Nanobody substitutions against a DUF3888 domain-containing protein

This site on a DUF3888 domain-containing protein confronts a binder with both charged and nonpolar chemistry. A glutamate-rich helix lies beside loops where aliphatic and aromatic side chains mix with polar groups, which are costly to bury without a hydrogen-bond partner. All structures and binding effects described here were predicted by a model and are not experimental findings.

Target sequence: MIERLIEPISKTIEEHDEPKLWNRGFEKIVKIKKDQTNNVFYVTVQVQTFEGAHNPPYGEETITFQIRGNEINVSNYQHREIPEAEWSKLELR

Starting nanobody: QLQLVESGGGLVQAGGSMRLSCAASRNSDYFHFGWHRQAPGKQRELVAKIGIIKAYYADSVKGRFTISRDNTKNTVYLQMNSLKVEDTAVYYCAAFDQLISEEYWGQGTQVTVSS

Backbone model:
């Protein structure tokens, strides 16, 4: 399931902001909801983004995907720049 | 493993143009590419980057530089117009493979802009 989201995550970030880097394997699944009536999954993922060589600025991208079979759509996107006070908590590796 | 080889650098007069090329040994939709530069005594800085859909530029080069990629030739370009003496630097091609989260750098090519 998460492998299907690698390209959609990068594409969504790029569409709303600019091309940014993130580490595969460090994405977090924040929430999964199934709408059984419509046979749809809502999956919310969060990634931390960086520039080349893991340099700032750092971002927190929270994306909700609507998944119906082979169809993946973005239903919500939130971006937050990670303030320097929180840099010690980053999981970039 | 990914190899990146820059070419096209050299000496150019201020106001002139130059195109840098970066040949990549492989390519995919998971690659993000960028051009960085480092002038003597300064830190390496991003010049331009290109993902799947969009390009992004440092403020100092907007309107003068254009990044592009030709996926059929596995090559990334940096077209540099209206060159200034302050653009003098070693220019590095970089790639990030989002599928495996690996970063790769070329060896660099010197660009010298004379007044």
């Amino acid at each position: 399931m998460i492998e299907r989201l690698i390209e959609p995550i990068s594409k969504t970030i790029e569409e709303h902001d600019e091309p940014k880097l993130w580490n595969r394997g460090f994405e977090k699944i924040v929430k999964i909801k199934k709408d059984q009536t419509n046979n749809v999954f809502y999956v919310t993922v969060q990634v931390q983004t960086f520039e080349g060589a893991h340099n700032p600025p750092y971002g927190e991208e929270t994306i909700t995907f609507q998944i119906r079979g082979n169809e993946i759509n973005v239903s919500n996107y939130q971006h937050r720049e990670i303030p320097e006070a929180e840099w010690s908590k980053l999981e970039l590796r | 493993q990914l190899q990146l080889v820059e070419s096209g650098g050299g000496l150019v007069q201020a106001g002139g143009s130059m195109r840098l090329s970066c040949a990549a040994s492989r390519n995919s939709d998971y690659f993000h590419f960028g051009w960085h530069r480092q002038a003597p005594g300064k830190q390496r800085e991003l010049v331009a980057k290109i993902g799947i859909i969009k390009a992004y530029y440092a403020d100092s080069v907007k309107g003068r530089f254009t990044i592009s990629r030709d996926n059929t030739k596995n090559t990334v370009y940096l077209q540099m117009n209206s060159l200034k003496v302050e653009d003098t630097a070693v220019y590095y091609c970089a790639a990030f493979d989002q599928l495996i989260s690996e970063e790769y750098w070329g060896q660099g090519t010197q660009v010298t802009v004379s007044s």

Residues are numbered sequentially along each chain, not by an antibody scheme. Each variant was made from, and compared with, the template, meaning the best design so far. All substitutions were in the nanobody.

1. His32 to Arg in CDR1 and Ile53 to Glu in CDR2 together lowered predicted affinity. His32 had rested on target Leu21, and Ile53 on target Lys11, Glu14 and Glu15. The variant could not be placed reliably. A carboxylate beside those glutamates may have been repelled, but neither substitution was tested alone.

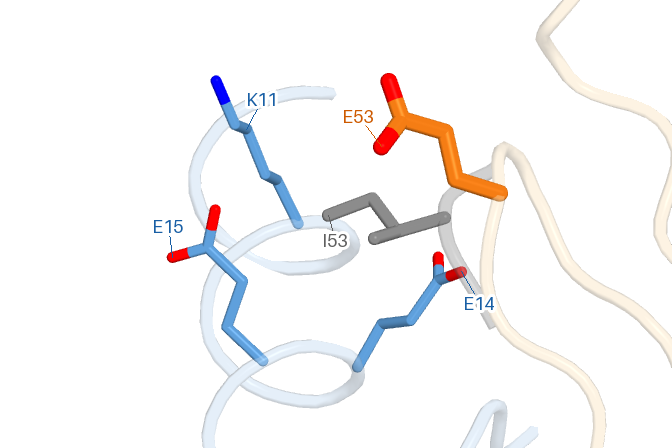
Ile53 to Glu beside target Lys11, Glu14 and Glu15, with the old side chain gray, the new one orange and target residues blue. The close-ups each come from a single predicted structure, whose polar contacts are dashed; only those that persist from model to model count as bonds in the text.

2. Lys49 to Val in CDR2 was predicted to diminish binding. The lysine had formed salt bridges with target Glu18 and Glu51 and a hydrogen bond to the backbone of target Pro19. No dependable pose emerged, perhaps because valine is too short and nonpolar to engage this patch.

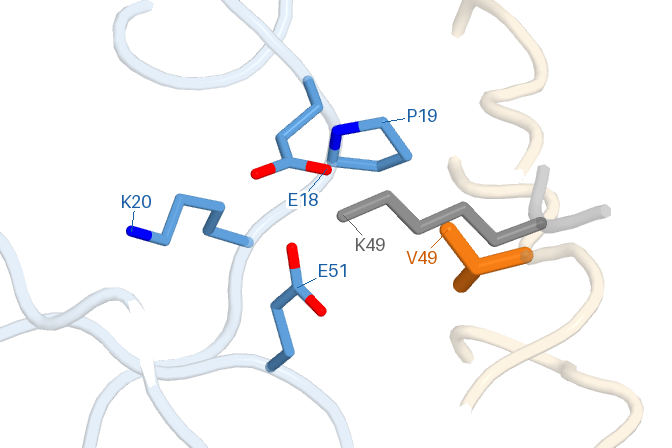
Lys49 to Val near target Glu18, Pro19 and Glu51.

3. Ser101 to Asp in CDR3 gave a large predicted loss. Serine had touched target Asn23 and hydrogen-bonded to the backbone of target Arg24. The new binding geometry was uncertain, but aspartate's inability to donate a side-chain hydrogen bond is a plausible cause.

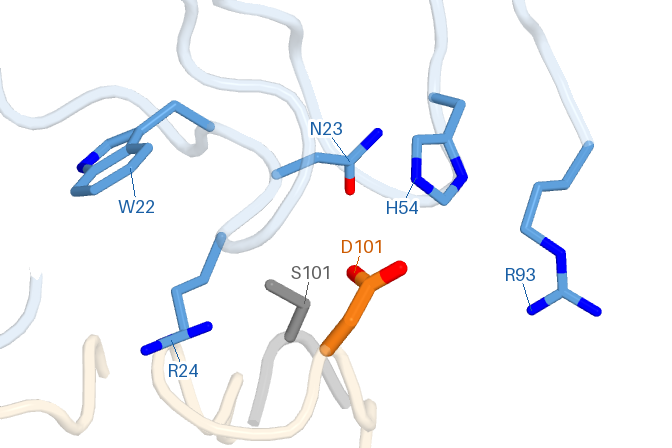
Ser101 to Asp near target Asn23 and Arg24.

4. With Ser101 to Trp and Glu103 to Asn in CDR3, predicted affinity was far lower. The original residues had hydrogen-bonded to the target backbone at Arg24 and Ala53, respectively. No convincing complex was modelled. The indole may have been too bulky, although Asn103 could also have contributed.

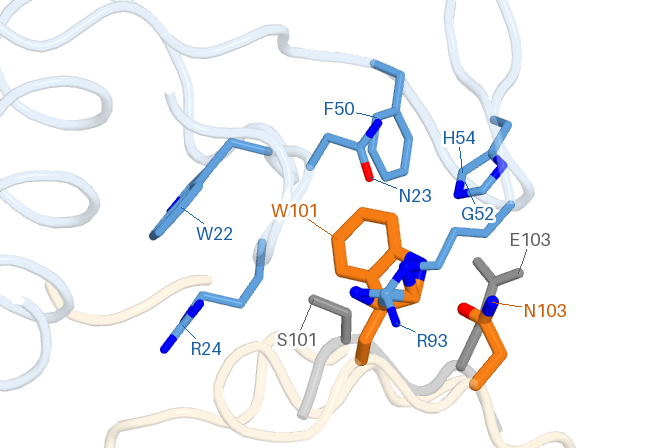
Ser101 to Trp and Glu103 to Asn near target Asn23, Arg24 and Gly52.

5. Ile50 to Met with Gly51 to Ala in CDR2 was predicted to be strongly deleterious. Both original residues had only grazed target Pro19, and Gly51 also target Glu14. These faint contacts did not explain the result, and the variant's pose was unresolved. The loop may depend on glycine's small size or flexibility.

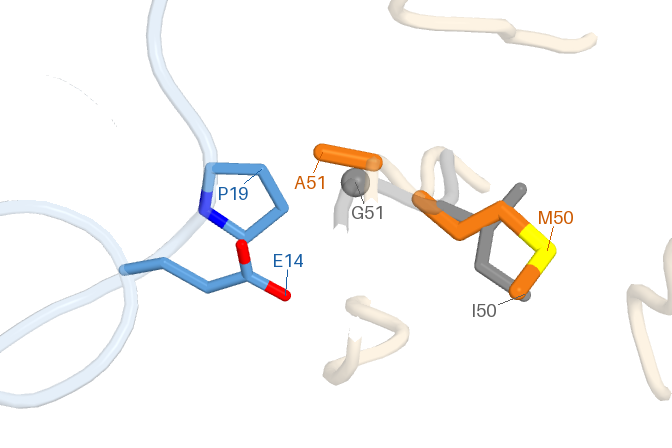
Ile50 to Met and Gly51 to Ala near target Glu14 and Pro19.

6. Lys49 to His with Ile53 to Leu was predicted to be about neutral, and was not kept. Leu53 preserved the helix contacts, while His49 exchanged the salt bridges for packing against target Pro19 and Leu21. Binder Tyr30 left target Ile6, and binder Asp29 no longer sat near the like-charged target Glu7. These changes may have offset one another.

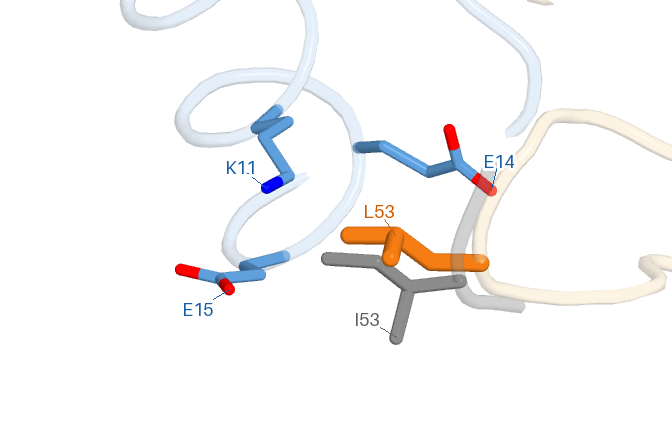
Ile53 to Leu near target Lys11, Glu14 and Glu15.

7. Glu103 to Tyr left predicted affinity essentially unchanged, so the template stayed. Tyrosine kept contact with target Gly52 and reached target Leu21, but lost the hydrogen bond to the backbone of target Ala53. Binder Leu99 also met target Arg24. Added packing apparently balanced the missing bond.

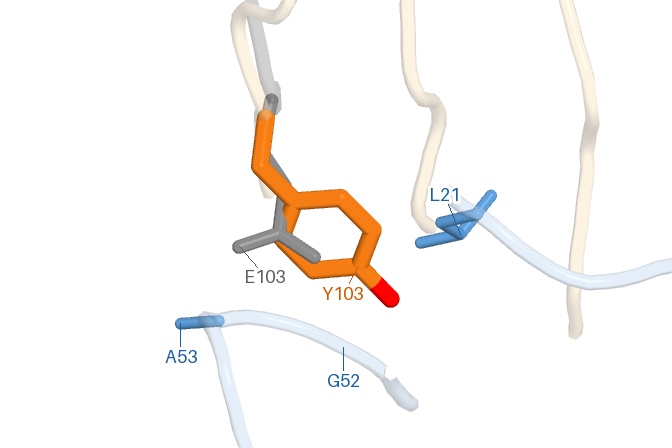
Glu103 to Tyr near target Leu21, Gly52 and Ala53.

8. Tyr30 to Arg in CDR1 with Gly51 to Thr in CDR2 was predicted to diminish binding sharply. Tyr30 had lain against target Ile6, and the variant's contacts could not be assigned with confidence. As in variant 5, replacing glycine may have disturbed CDR2, but its effect was not isolated.

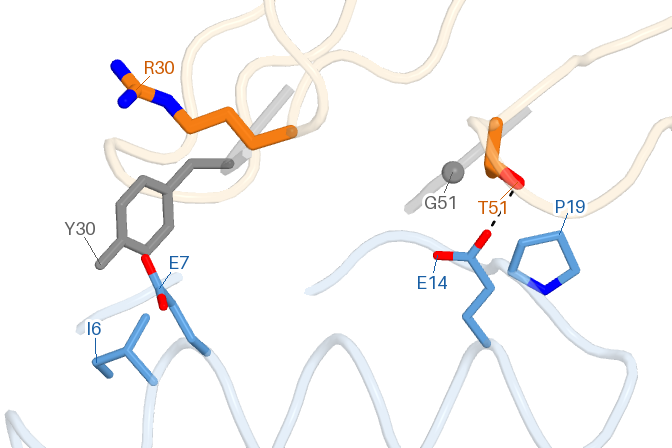
Tyr30 to Arg and Gly51 to Thr near target Ile6, Glu7, Glu14 and Pro19.

9. Ile53 to Val made little difference to predicted affinity and was not adopted. The shorter side chain lost target Glu15 but still touched target Lys11 and Glu14, and its backbone still bonded to Glu14. Target Glu7 gained contact with binder Ile52 and was no longer close to binder Asp29. Position 53 seemed tolerant of different aliphatic shapes.

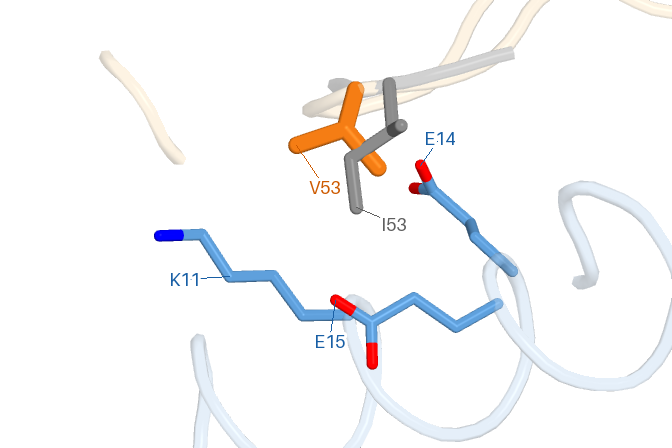
Ile53 to Val near target Lys11, Glu14 and Glu15.

10. Phe96 to Tyr and Ser101 to Asn in CDR3 produced a predicted gain, and both entered the template. Tyr96 retained the ring's packing against target Leu21 and Phe50, adding hydrogen bonds to target Asn23 and the Trp22 backbone. Asn101 kept serine's contacts and also packed against target Arg24, while binder Gln98 gained a hydrogen bond to target Trp22. Together, the substitutions probably satisfied the target loop's polar groups better.

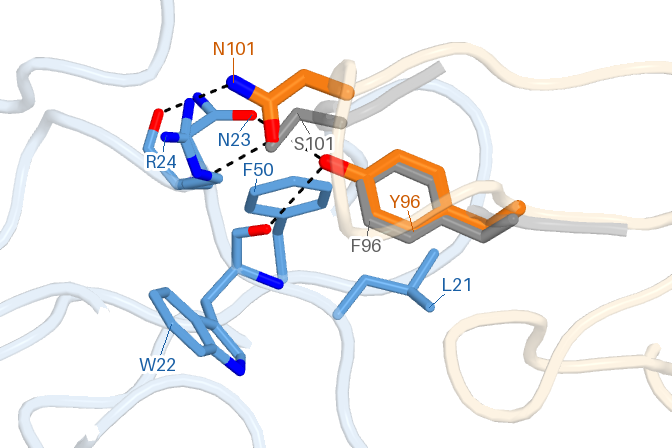
Phe96 to Tyr and Ser101 to Asn near target Leu21, Trp22, Asn23, Arg24 and Phe50.

11. His32 to Leu was predicted to be deleterious. Leucine touched target Pro19 and Lys20 as well as Leu21. However, binder Tyr30 lost target Ile6, binder Tyr96 lost target Phe50, and binder Gln98 lost its new hydrogen bond. Extra local packing seemingly came at the expense of the wider fit.

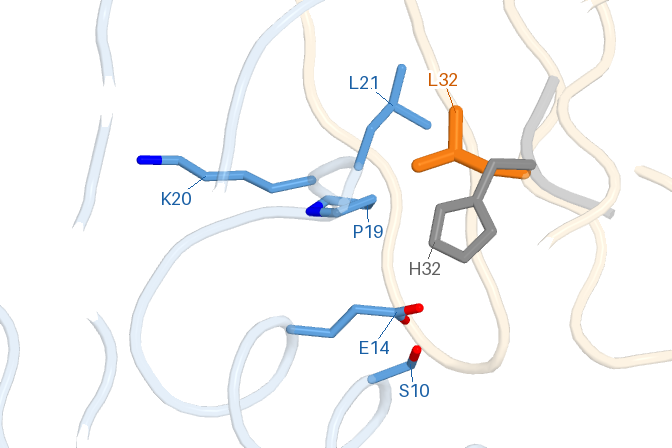
His32 to Leu near target Pro19, Lys20 and Leu21.

12. Gly51 to Arg in CDR2 and Gln98 to Tyr in CDR3 made predicted affinity much lower. Gln98 had both packed against and hydrogen-bonded to target Trp22. With no trustworthy pose for the variant, disruption there and crowding at position 51 both remained possible causes.

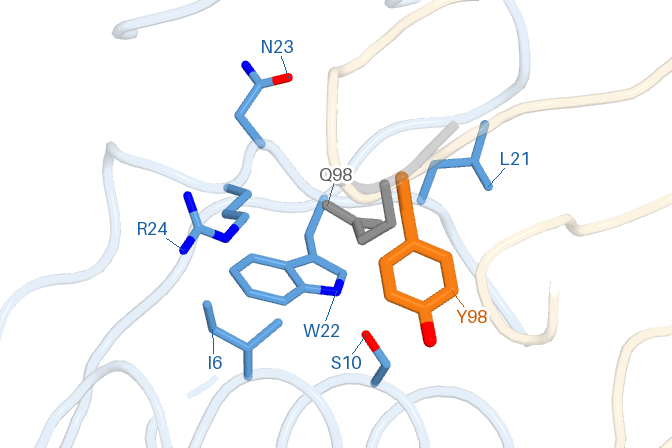
Gln98 to Tyr near target Leu21, Trp22 and Asn23.

13. Tyr56 to Asn in CDR2 with Glu103 to Tyr in CDR3 was predicted to boost binding, and both were carried forward. Asn56 stayed against target Glu18 and added a hydrogen bond to it, as an amide donor can. Tyr103 again traded its hydrogen bond for contact with target Leu21. New packing elsewhere included binder Tyr30 on target Glu7 and binder Leu99 on target Ile6. Variant 7 might suggest that Asn56 mattered more, but the template had since changed.

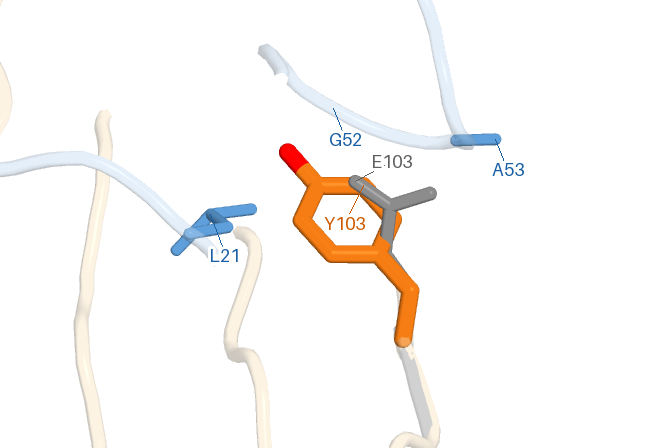
Glu103 to Tyr beside target Leu21, Gly52 and Ala53.

14. Asn101 to Ser, a reversion, brought a predicted loss. Serine held the hydrogen bond to the backbone of target Arg24 but no longer packed against target Asn23 or Arg24. Binder Gln98 lost a hydrogen bond and binder Leu99 left target Ile6, although binder Lys54 gained a bond to the backbone of target Glu15. This single substitution supported asparagine, whose larger amide probably filled the space better.

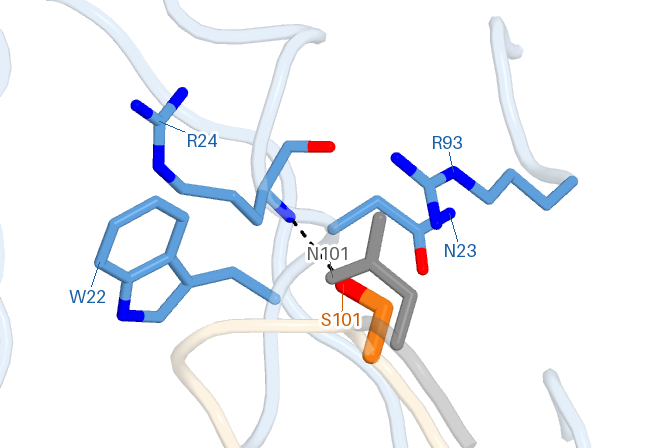
Asn101 to Ser near target Trp22, Asn23 and Arg24.

15. Predicted affinity was higher with Tyr30 to Leu, which joined the template. Leucine kept contact with target Glu7 but gave up target Ile6, and binder Asp29 no longer lay near Glu7. Reduced repulsion may have helped, although the same separation occurred without a net predicted gain in variants 6 and 9.

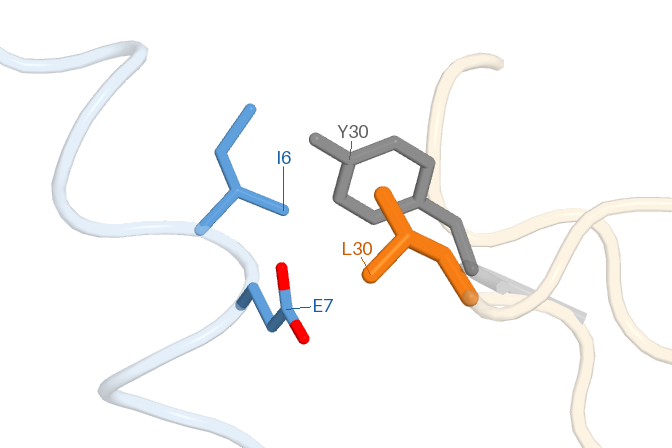
Tyr30 to Leu near target Ile6 and Glu7.

16. Lys54 to Arg in CDR2 with Tyr96 to Trp in CDR3 was predicted to be beneficial, and both were kept. Arg54 retained its backbone bond to target Glu14 and touched target Pro19, but lost hydrogen bonds to the target backbone at Glu14 and Asp17. Trp96, also an aromatic donor, kept target Leu21, Phe50 and the bond to the Trp22 backbone, while losing the Asn23 bond and Trp22 packing. Binder Ile52 gained contact with target Glu7. The contacts did not clearly explain the result.

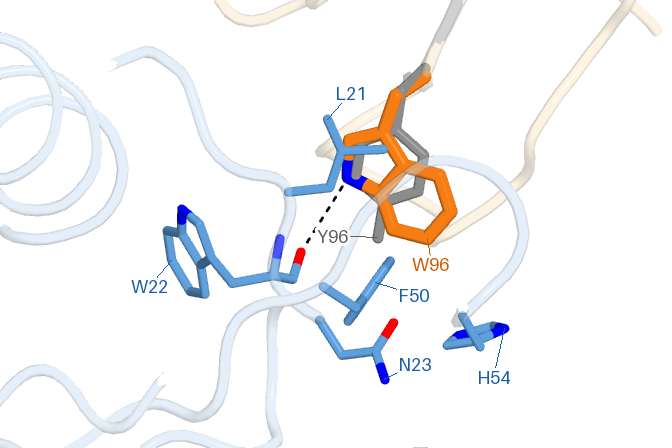
Tyr96 to Trp near target Leu21, Trp22, Asn23 and Phe50.

Variant 16 was the best design overall, with a confidently modelled interface and far higher predicted affinity than the start. It carried Tyr30 to Leu, Lys54 to Arg, Tyr56 to Asn, Phe96 to Trp, Ser101 to Asn and Glu103 to Tyr. Its Asn56 still touched target Glu18, though without the earlier hydrogen bond.

Final nanobody: QLQLVESGGGLVQAGGSMRLSCAASRNSDLFHFGWHRQAPGKQRELVAKIGIIRANYADSVKGRFTISRDNTKNTVYLQMNSLKVEDTAVYYCAAWDQLINEYYWGQGTQVTVSS

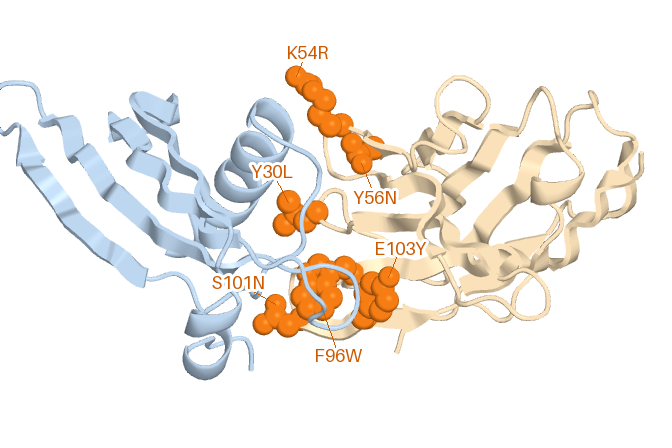
The final complex, with the target pale blue, the nanobody pale orange and side chains that differ from the start as orange spheres.

Against this target, the predictions favored a CDR3 that combined packing with hydrogen bonds to the loop backbone. That meant an aromatic donor at binder position 96 against target Leu21, Trp22 and Phe50, glutamine at 98 against target Trp22, and asparagine at 101 against target Asn23 and Arg24. Tyrosine fitted at 103, though it was neutral alone.

In CDR2, they favored backbone hydrogen bonds from binder positions 52 to 54 to target Glu14, with an aliphatic residue at 53, a basic one at 54 and asparagine at 56. Lys49 complemented target Glu18 and Glu51, although histidine was tolerated in a paired substitution. In CDR1, they favored Leu30 and His32.

The predictions argued against Val49, Leu32 and Asp101 individually. Replacing Gly51, or introducing Arg30, Arg32, Glu53, Tyr98 or Trp101, also looked unfavorable, but only on the evidence of paired substitutions.